# Single-Residue Variants of a Nanobody Against a Pseudomonadota Terminase

The target is a terminase from Pseudomonadota, and the chain used here may be only one domain of it. The binder is a nanobody, and residues in both chains are numbered sequentially along the sequences shown.

Target sequence: MHLTKADLVAVERELCKRSLAHFARRAWHVLEPAAELKWGWALDAICLHLEAVTDGRITRLLMTVPPGSMKSLLTGVIWPAWEWGPRNMPEMRFVGTAHEEQLAIRDSRRCRDLIKSDWYQSLWPIELLSDLDGKREFGNTRKGVRQARSFTSMNVGRHTQNGLALCASVHPDAV

Starting nanobody sequence: QVQLVESGGGLVQPGRSLRLSCAASGYSIRYDLIAWYRQAPGKQRELVASITSERITQYADSVKGRFTISRDNGKNTVYLQMNSLKPEDTAVYYCNVPLRDYWGQGTQVTVSS

In silico complex, binder last:
């Protein structure tokens, strides 16, 4: 039996498919190359809940998060990239919102940059549409779309965290 | 800047042991798969051993049972323990993060009587 790079790639693809948390830990270097990853049980719990949404075991998920946490990266950046690549769901459509447009655009740009990265492409070669490859919205050749939208719901205030919003997965066939 | 620095190579007699080290800087190996490759004169570079962040290991058949890969995430270092060395193990040994294409400079291992 010979050991090849293809064997290593296959193992990594499978580990990422089975675990959003595994994928998130590997993606961190791409997203924050200068920052140390501090991973705790709360991030594991969030990953399990997002996986349940992906698997259809949860149809509606609401999370409130501390500002500046990795939770924004998990929900708005890492989870959409995980569904398209590791979970082979390139048709999924995502809308990321924040109370200010610049925050929503930031997350959309980071998600696009993660997917375009050499690391991600070496494992999951997702092709982005050339005519829909912007900071506010981008799509792939398999009907997936990631949109950034402003959400100014701070008008109501008491149900929304300041400066943060959660990305919602908009499944084309969902109820 | 990411750097991988191998050490521990040298000239040894057949049947002896060496332990190679790969120290990473500017990059944490904690969550990545790390591998050792080798390249003998006139041959293509070949994968020798790999270890995942979960410490799942794989070995080429030619070294299985003689070599052991391990990692110390606290020291940001990966090791290759090479026992029962043979002349055919003579090569430059490279540390590598295969899925990100980071390579060390290599360390020479020479096994001869």

Every structure and every effect on binding described below is a model's computed estimate, plausible but not measured.

## D32N

Asp32 sits in CDR1 of the nanobody, where it makes only slight contact with the target's Arg26. The swap to asparagine keeps the side chain's size but removes its negative charge. Predicted affinity falls sharply, and the starting design remains the best design so far. The model does not settle on a placement for this variant, so there are no new contacts to compare. The likely reason is charge: an acidic side chain suits a neighbouring arginine better than a neutral one does.

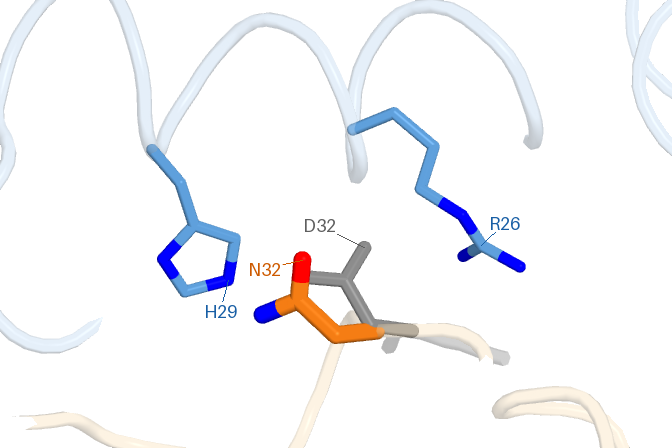
Close-up of D32N, with the old side chain in gray, the new one in orange and the target's Arg26 and His29 in blue. In every panel, a dashed line is a polar contact in that particular model; the discussion ignores those that don't recur across predictions.

## R100V

Arg100 belongs to CDR3. Its side chain hydrogen-bonds to the backbone of the target's Arg26 and also lies against His29. Valine is shorter, uncharged and unable to form side-chain hydrogen bonds. The variant comes out far behind in the prediction, and the starting design is kept. Again the modelled pose is too uncertain to show what valine touches. Losing the polar end of the arginine, and with it the hydrogen bond, probably accounts for at least part of the drop.

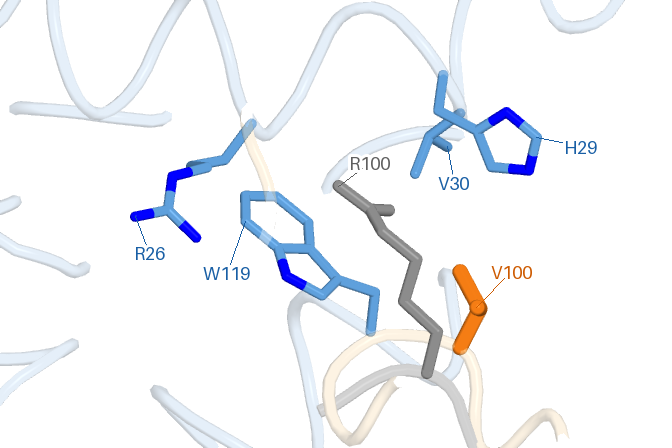
Close-up of R100V, laid onto the earlier design's pose, with the target's Arg26, His29, Val30 and Trp119.

## E54S

In CDR2, Glu54 forms a hydrogen bond with the target's His22. Serine is still polar, but it is much shorter and carries no charge. Predicted binding is reduced, plainly though less drastically than in the two variants above, and the best design so far does not change. No reliable placement emerges for serine. A plausible reading is that its short side chain cannot replace the glutamate's interaction with the histidine.

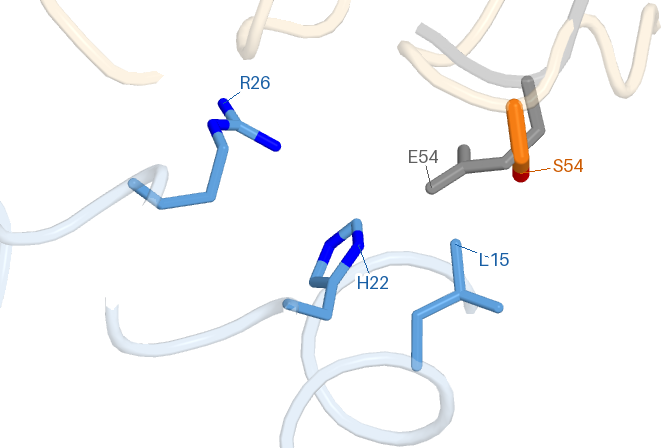
Close-up of E54S, with the target's Leu15, His22 and Arg26.

## P98F

Pro98, in CDR3, contacts the target in two ways: its backbone hydrogen-bonds to Lys5, and its ring rests on Leu8. Phenylalanine brings a larger, aromatic side chain to the same spot. Predicted affinity rises by a large margin, and P98F is carried forward as the best design so far. Phe98 now lies against the target's Lys5, Leu8, Val9 and Glu12, although the backbone hydrogen bond is no longer seen. Nearby, Leu33 gains contact with Glu12, while Leu99 leaves Glu12 for Trp119 and Leu123. The gain probably reflects the greater nonpolar surface that phenylalanine offers to Leu8 and Val9.

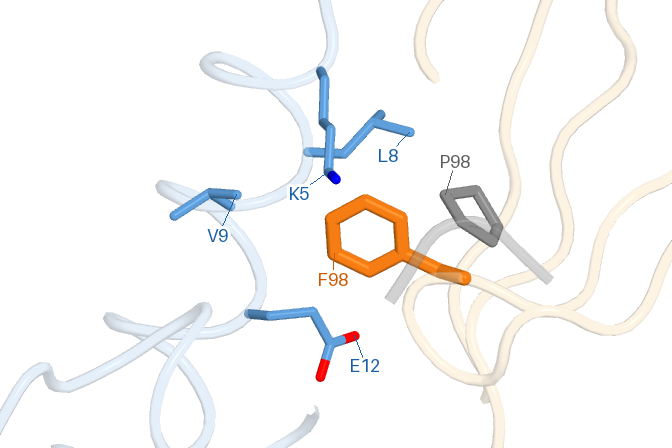
Close-up of P98F, with the target's Lys5, Leu8, Val9 and Glu12.

## L33A

Leu33, in CDR1, sits against the target's Leu8 and Glu12. Alanine cuts this side chain back to a single methyl group. The variant comes out ahead in the prediction, by a clear but not large step, and L33A joins P98F in the best design so far. Ala33 itself has little contact left, only a faint one with Arg26. Elsewhere, Glu54 now reaches Leu15, while Phe98 gives up Glu12. Since the direct contacts shrink, they do not explain the gain. One possibility is that the smaller residue relieves crowding and lets its neighbours settle better.

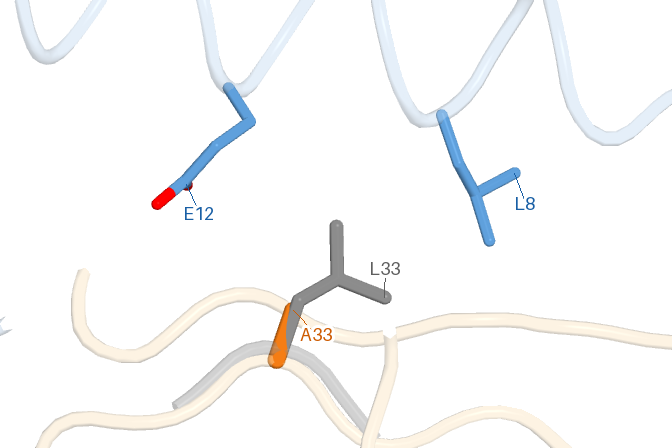
Close-up of L33A, with the target's Leu8 and Glu12.

## F98P

Phe98 now covers the target's Lys5, Leu8 and Val9. This swap puts proline at the position while leaving Ala33 in place. The modelled interaction becomes much weaker, so phenylalanine stays. Pro98 keeps only Leu8, and two contacts made by other residues disappear as well: Glu54 with Leu15, and Leu99 with Trp119. The result agrees with P98F, now in the presence of Ala33, and again suggests that a large nonpolar side chain is favoured here.

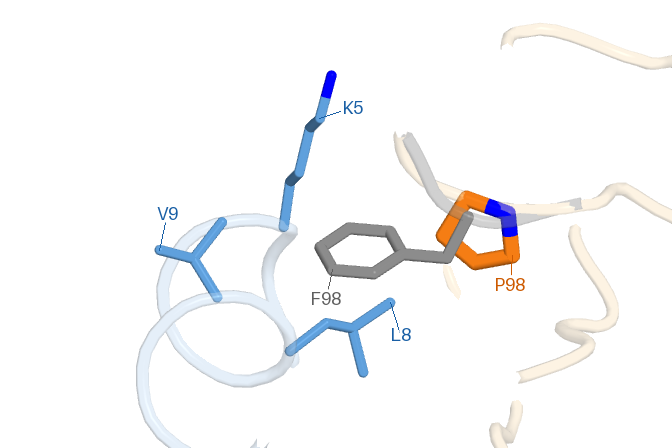
Close-up of F98P, with the target's Lys5, Leu8 and Val9.

## Y27E

Tyr27, in CDR1, rests on the target's His29. Glutamate replaces its aromatic ring with a flexible, negatively charged chain. Predicted binding is essentially unchanged, and the best design so far keeps its tyrosine. Glu27 loses the histidine and only grazes the target's Pro33. The contact between Tyr27 and His29 therefore seems to contribute little to the prediction, even though it looks favourable in the model.

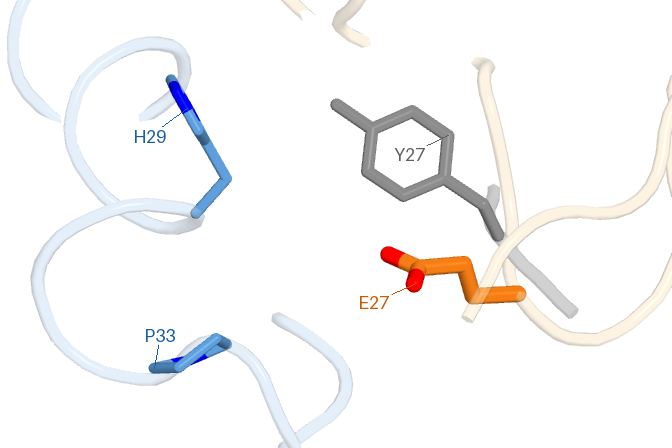
Close-up of Y27E, with the target's His29 and Pro33.

## Y59R

Tyr59 lies near the end of CDR2, where it has only marginal contact with the target's Leu3. Arginine introduces a long, positively charged side chain. The prediction shows no real difference in affinity, so the variant is not carried forward. Arg59 has the same marginal contact with Leu3 as the tyrosine did. A position this lightly involved would be expected to tolerate a change in chemistry.

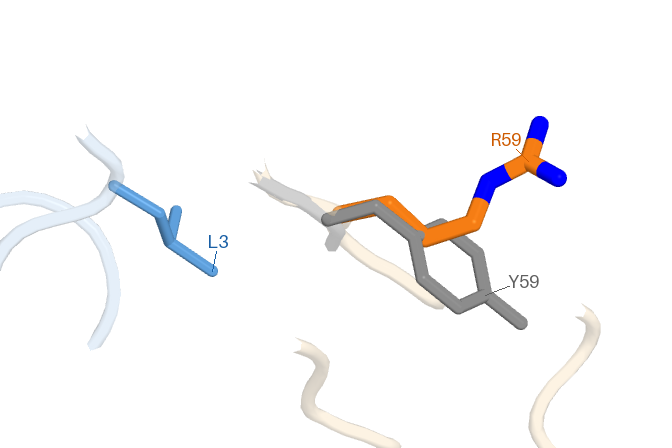
Close-up of Y59R, with the target's Leu3.

## R100F

In the best design so far, Arg100 lies against the target's His29, with its positive charge close to that of Arg26. Phenylalanine removes the charge and supplies an aromatic ring. Predicted affinity falls, and arginine is retained. Yet Phe100 touches more of the target than before, meeting His29, Val30 and Trp119. The listed contacts do not explain the loss. It may be that nonpolar contact cannot make up for the arginine's polar character at this position.

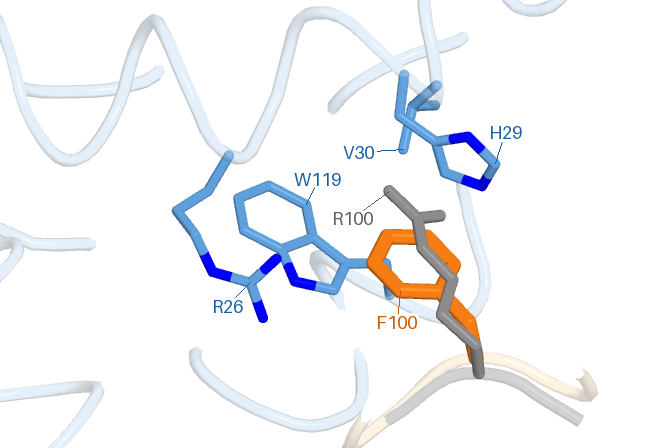
Close-up of R100F, with the target's Arg26, His29, Val30 and Trp119.

## D32E

Asp32 now packs against the target's Arg26 and forms a salt bridge with it. Glutamate carries the same charge on a side chain one methylene longer. Predicted binding is improved, clearly though not dramatically, and D32E is added to P98F and L33A in the best design so far. The salt bridge to Arg26 remains, while Arg100 gains contact with Trp119 and Tyr102 with His29. Keeping the negative charge beside Arg26 is probably essential to this result. The extra reach may help the neighbouring residues settle, but the contacts cannot prove it.

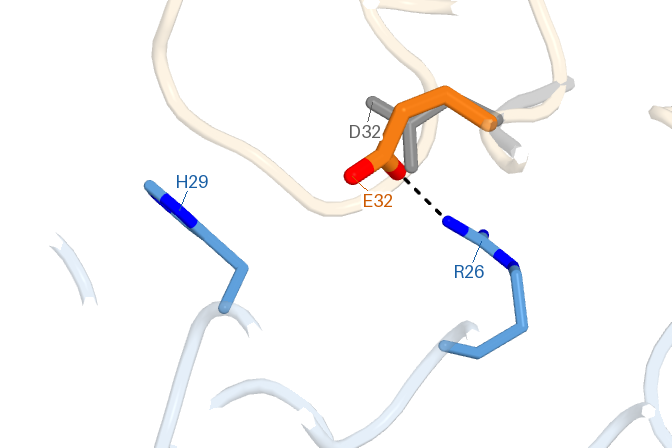
Close-up of D32E, with the target's Arg26 and His29.

## Y102K

Tyr102, in CDR3, both hydrogen-bonds to and packs against the target's His29. Lysine exchanges the aromatic ring for a flexible, positively charged chain. Predicted affinity stays about the same, and the tyrosine is kept. Lys102 makes no lasting contact with the target. Losing two apparent interactions at no predicted cost is not explained by the contacts; it suggests that they count for little in this model.

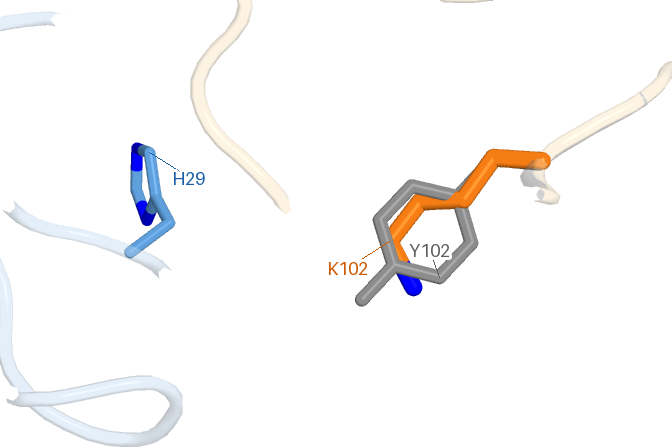
Close-up of Y102K, with the target's His29.

## R100A

Arg100 currently hydrogen-bonds through its side chain to the backbone of the target's Arg26 and packs on His29 and Trp119, despite the like charge of Arg26 nearby. Alanine removes nearly all of that side chain. The variant comes out behind in the prediction, and the best design so far stands. Ala100 has no stable contact with the target, and Tyr102 also loses its hydrogen bond and packing with His29. The direct losses at position 100 are the likelier cause, since Y102K removed the same tyrosine contacts without a predicted penalty.

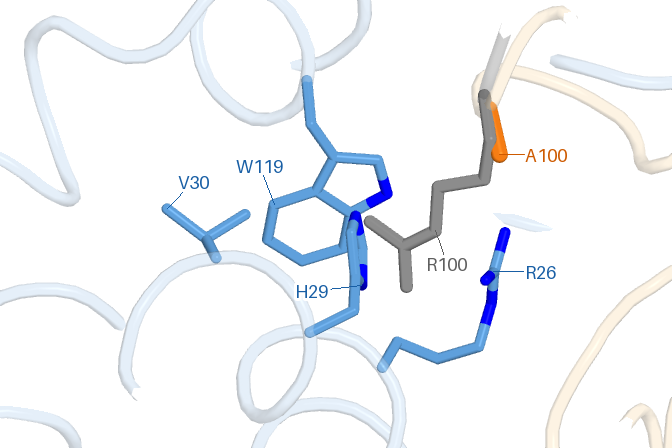
Close-up of R100A, with the target's Arg26, His29, Val30 and Trp119.

## Y59F

Tyr59 still makes only marginal contact with the target's Leu3. Phenylalanine keeps the aromatic ring and removes just the hydroxyl group. Predicted binding does not shift noticeably, and the tyrosine remains. Phe59 sits beside Leu3 as lightly as before. The hydroxyl appears to have no important role at the interface, in keeping with the tolerance seen in Y59R.

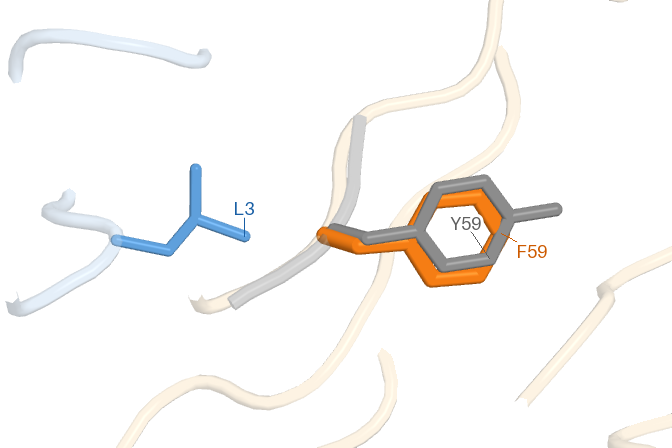
Close-up of Y59F, with the target's Leu3.

## A35W

Ala35, at the end of CDR1, comes only just within reach of the target's Leu8. Tryptophan puts the largest natural side chain in place of one of the smallest. The modelled interaction weakens severely, and alanine is kept. Trp35 does gain contact with Lys5 and Leu8, but Glu54 loses Leu15 and Phe98 loses Lys5. The likely problem is bulk: the new side chain seems to displace contacts that were already in place.

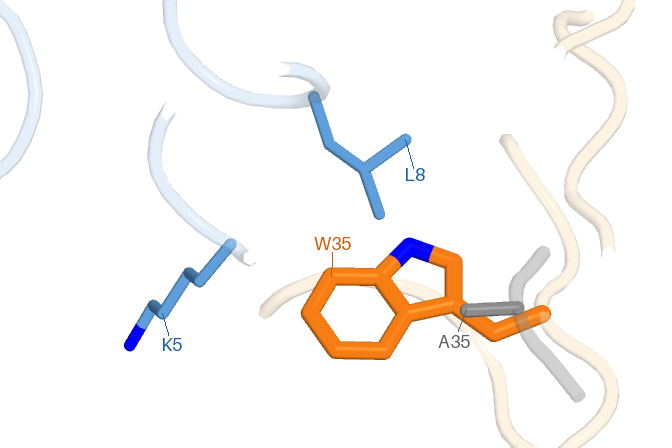
Close-up of A35W, with the target's Lys5 and Leu8.

## Y31K

Tyr31, in CDR1, packs against the target's Arg25 and Leu37. Lysine replaces its aromatic ring with a positively charged chain. Predicted affinity drops steeply, and the best design so far is unchanged. The model finds no dependable placement for this variant, so its contacts cannot be read. A second positive charge facing Arg25, together with the loss of the ring, offers a reasonable explanation.

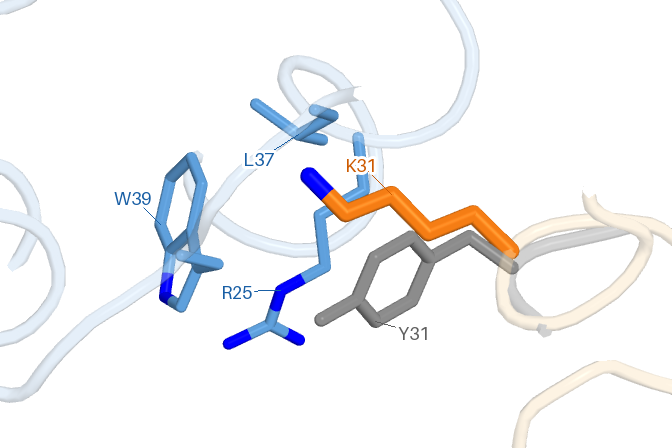
Close-up of Y31K, laid onto the earlier design's pose, with the target's Arg25, Leu37 and Trp39.

## The final design: L33A + D32E + P98F

The overall best design carries three swaps, and its predicted affinity is far above that of the starting nanobody.

Final nanobody sequence: QVQLVESGGGLVQPGRSLRLSCAASGYSIRYEAIAWYRQAPGKQRELVASITSERITQYADSVKGRFTISRDNGKNTVYLQMNSLKPEDTAVYYCNVFLRDYWGQGTQVTVSS

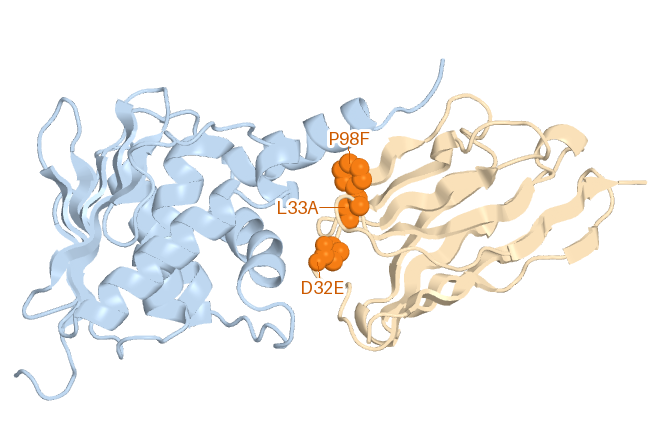
The whole final complex, with the target in pale blue, the nanobody in pale orange and the side chains that differ from the start shown as orange spheres.

## What this target wants from a binder

The predictions favour a large nonpolar side chain at position 98, set against the target's Lys5, Leu8, Val9 and Glu12. Phenylalanine beats proline there both before and after L33A. Position 33 favours alanine over leucine, though this was tested only with Phe98 present, and the reason remains uncertain. Position 35 also favours a small residue, because tryptophan's added contacts come with a large predicted loss.

Around the target's Arg25 and Arg26, charge matters. Position 32 calls for an acidic side chain: glutamate is predicted to be better than aspartate, and neutral asparagine much worse. Position 31 is best left as tyrosine rather than lysine. Arginine at position 100 may seem out of place beside Arg26, yet valine, phenylalanine and alanine are all predicted to be worse, so its polar reach is worth keeping. At position 54, glutamate is favoured over serine, probably for its interaction with His22.

Positions 27, 59 and 102 tolerate the swaps tried, even where a visible contact is lost. A contact in a model is thus a reason to test a residue, not proof that it matters. The predictions advise against removing the acid at 32, trimming the arginine at 100, adding bulk at 35 or placing a positive charge at 31.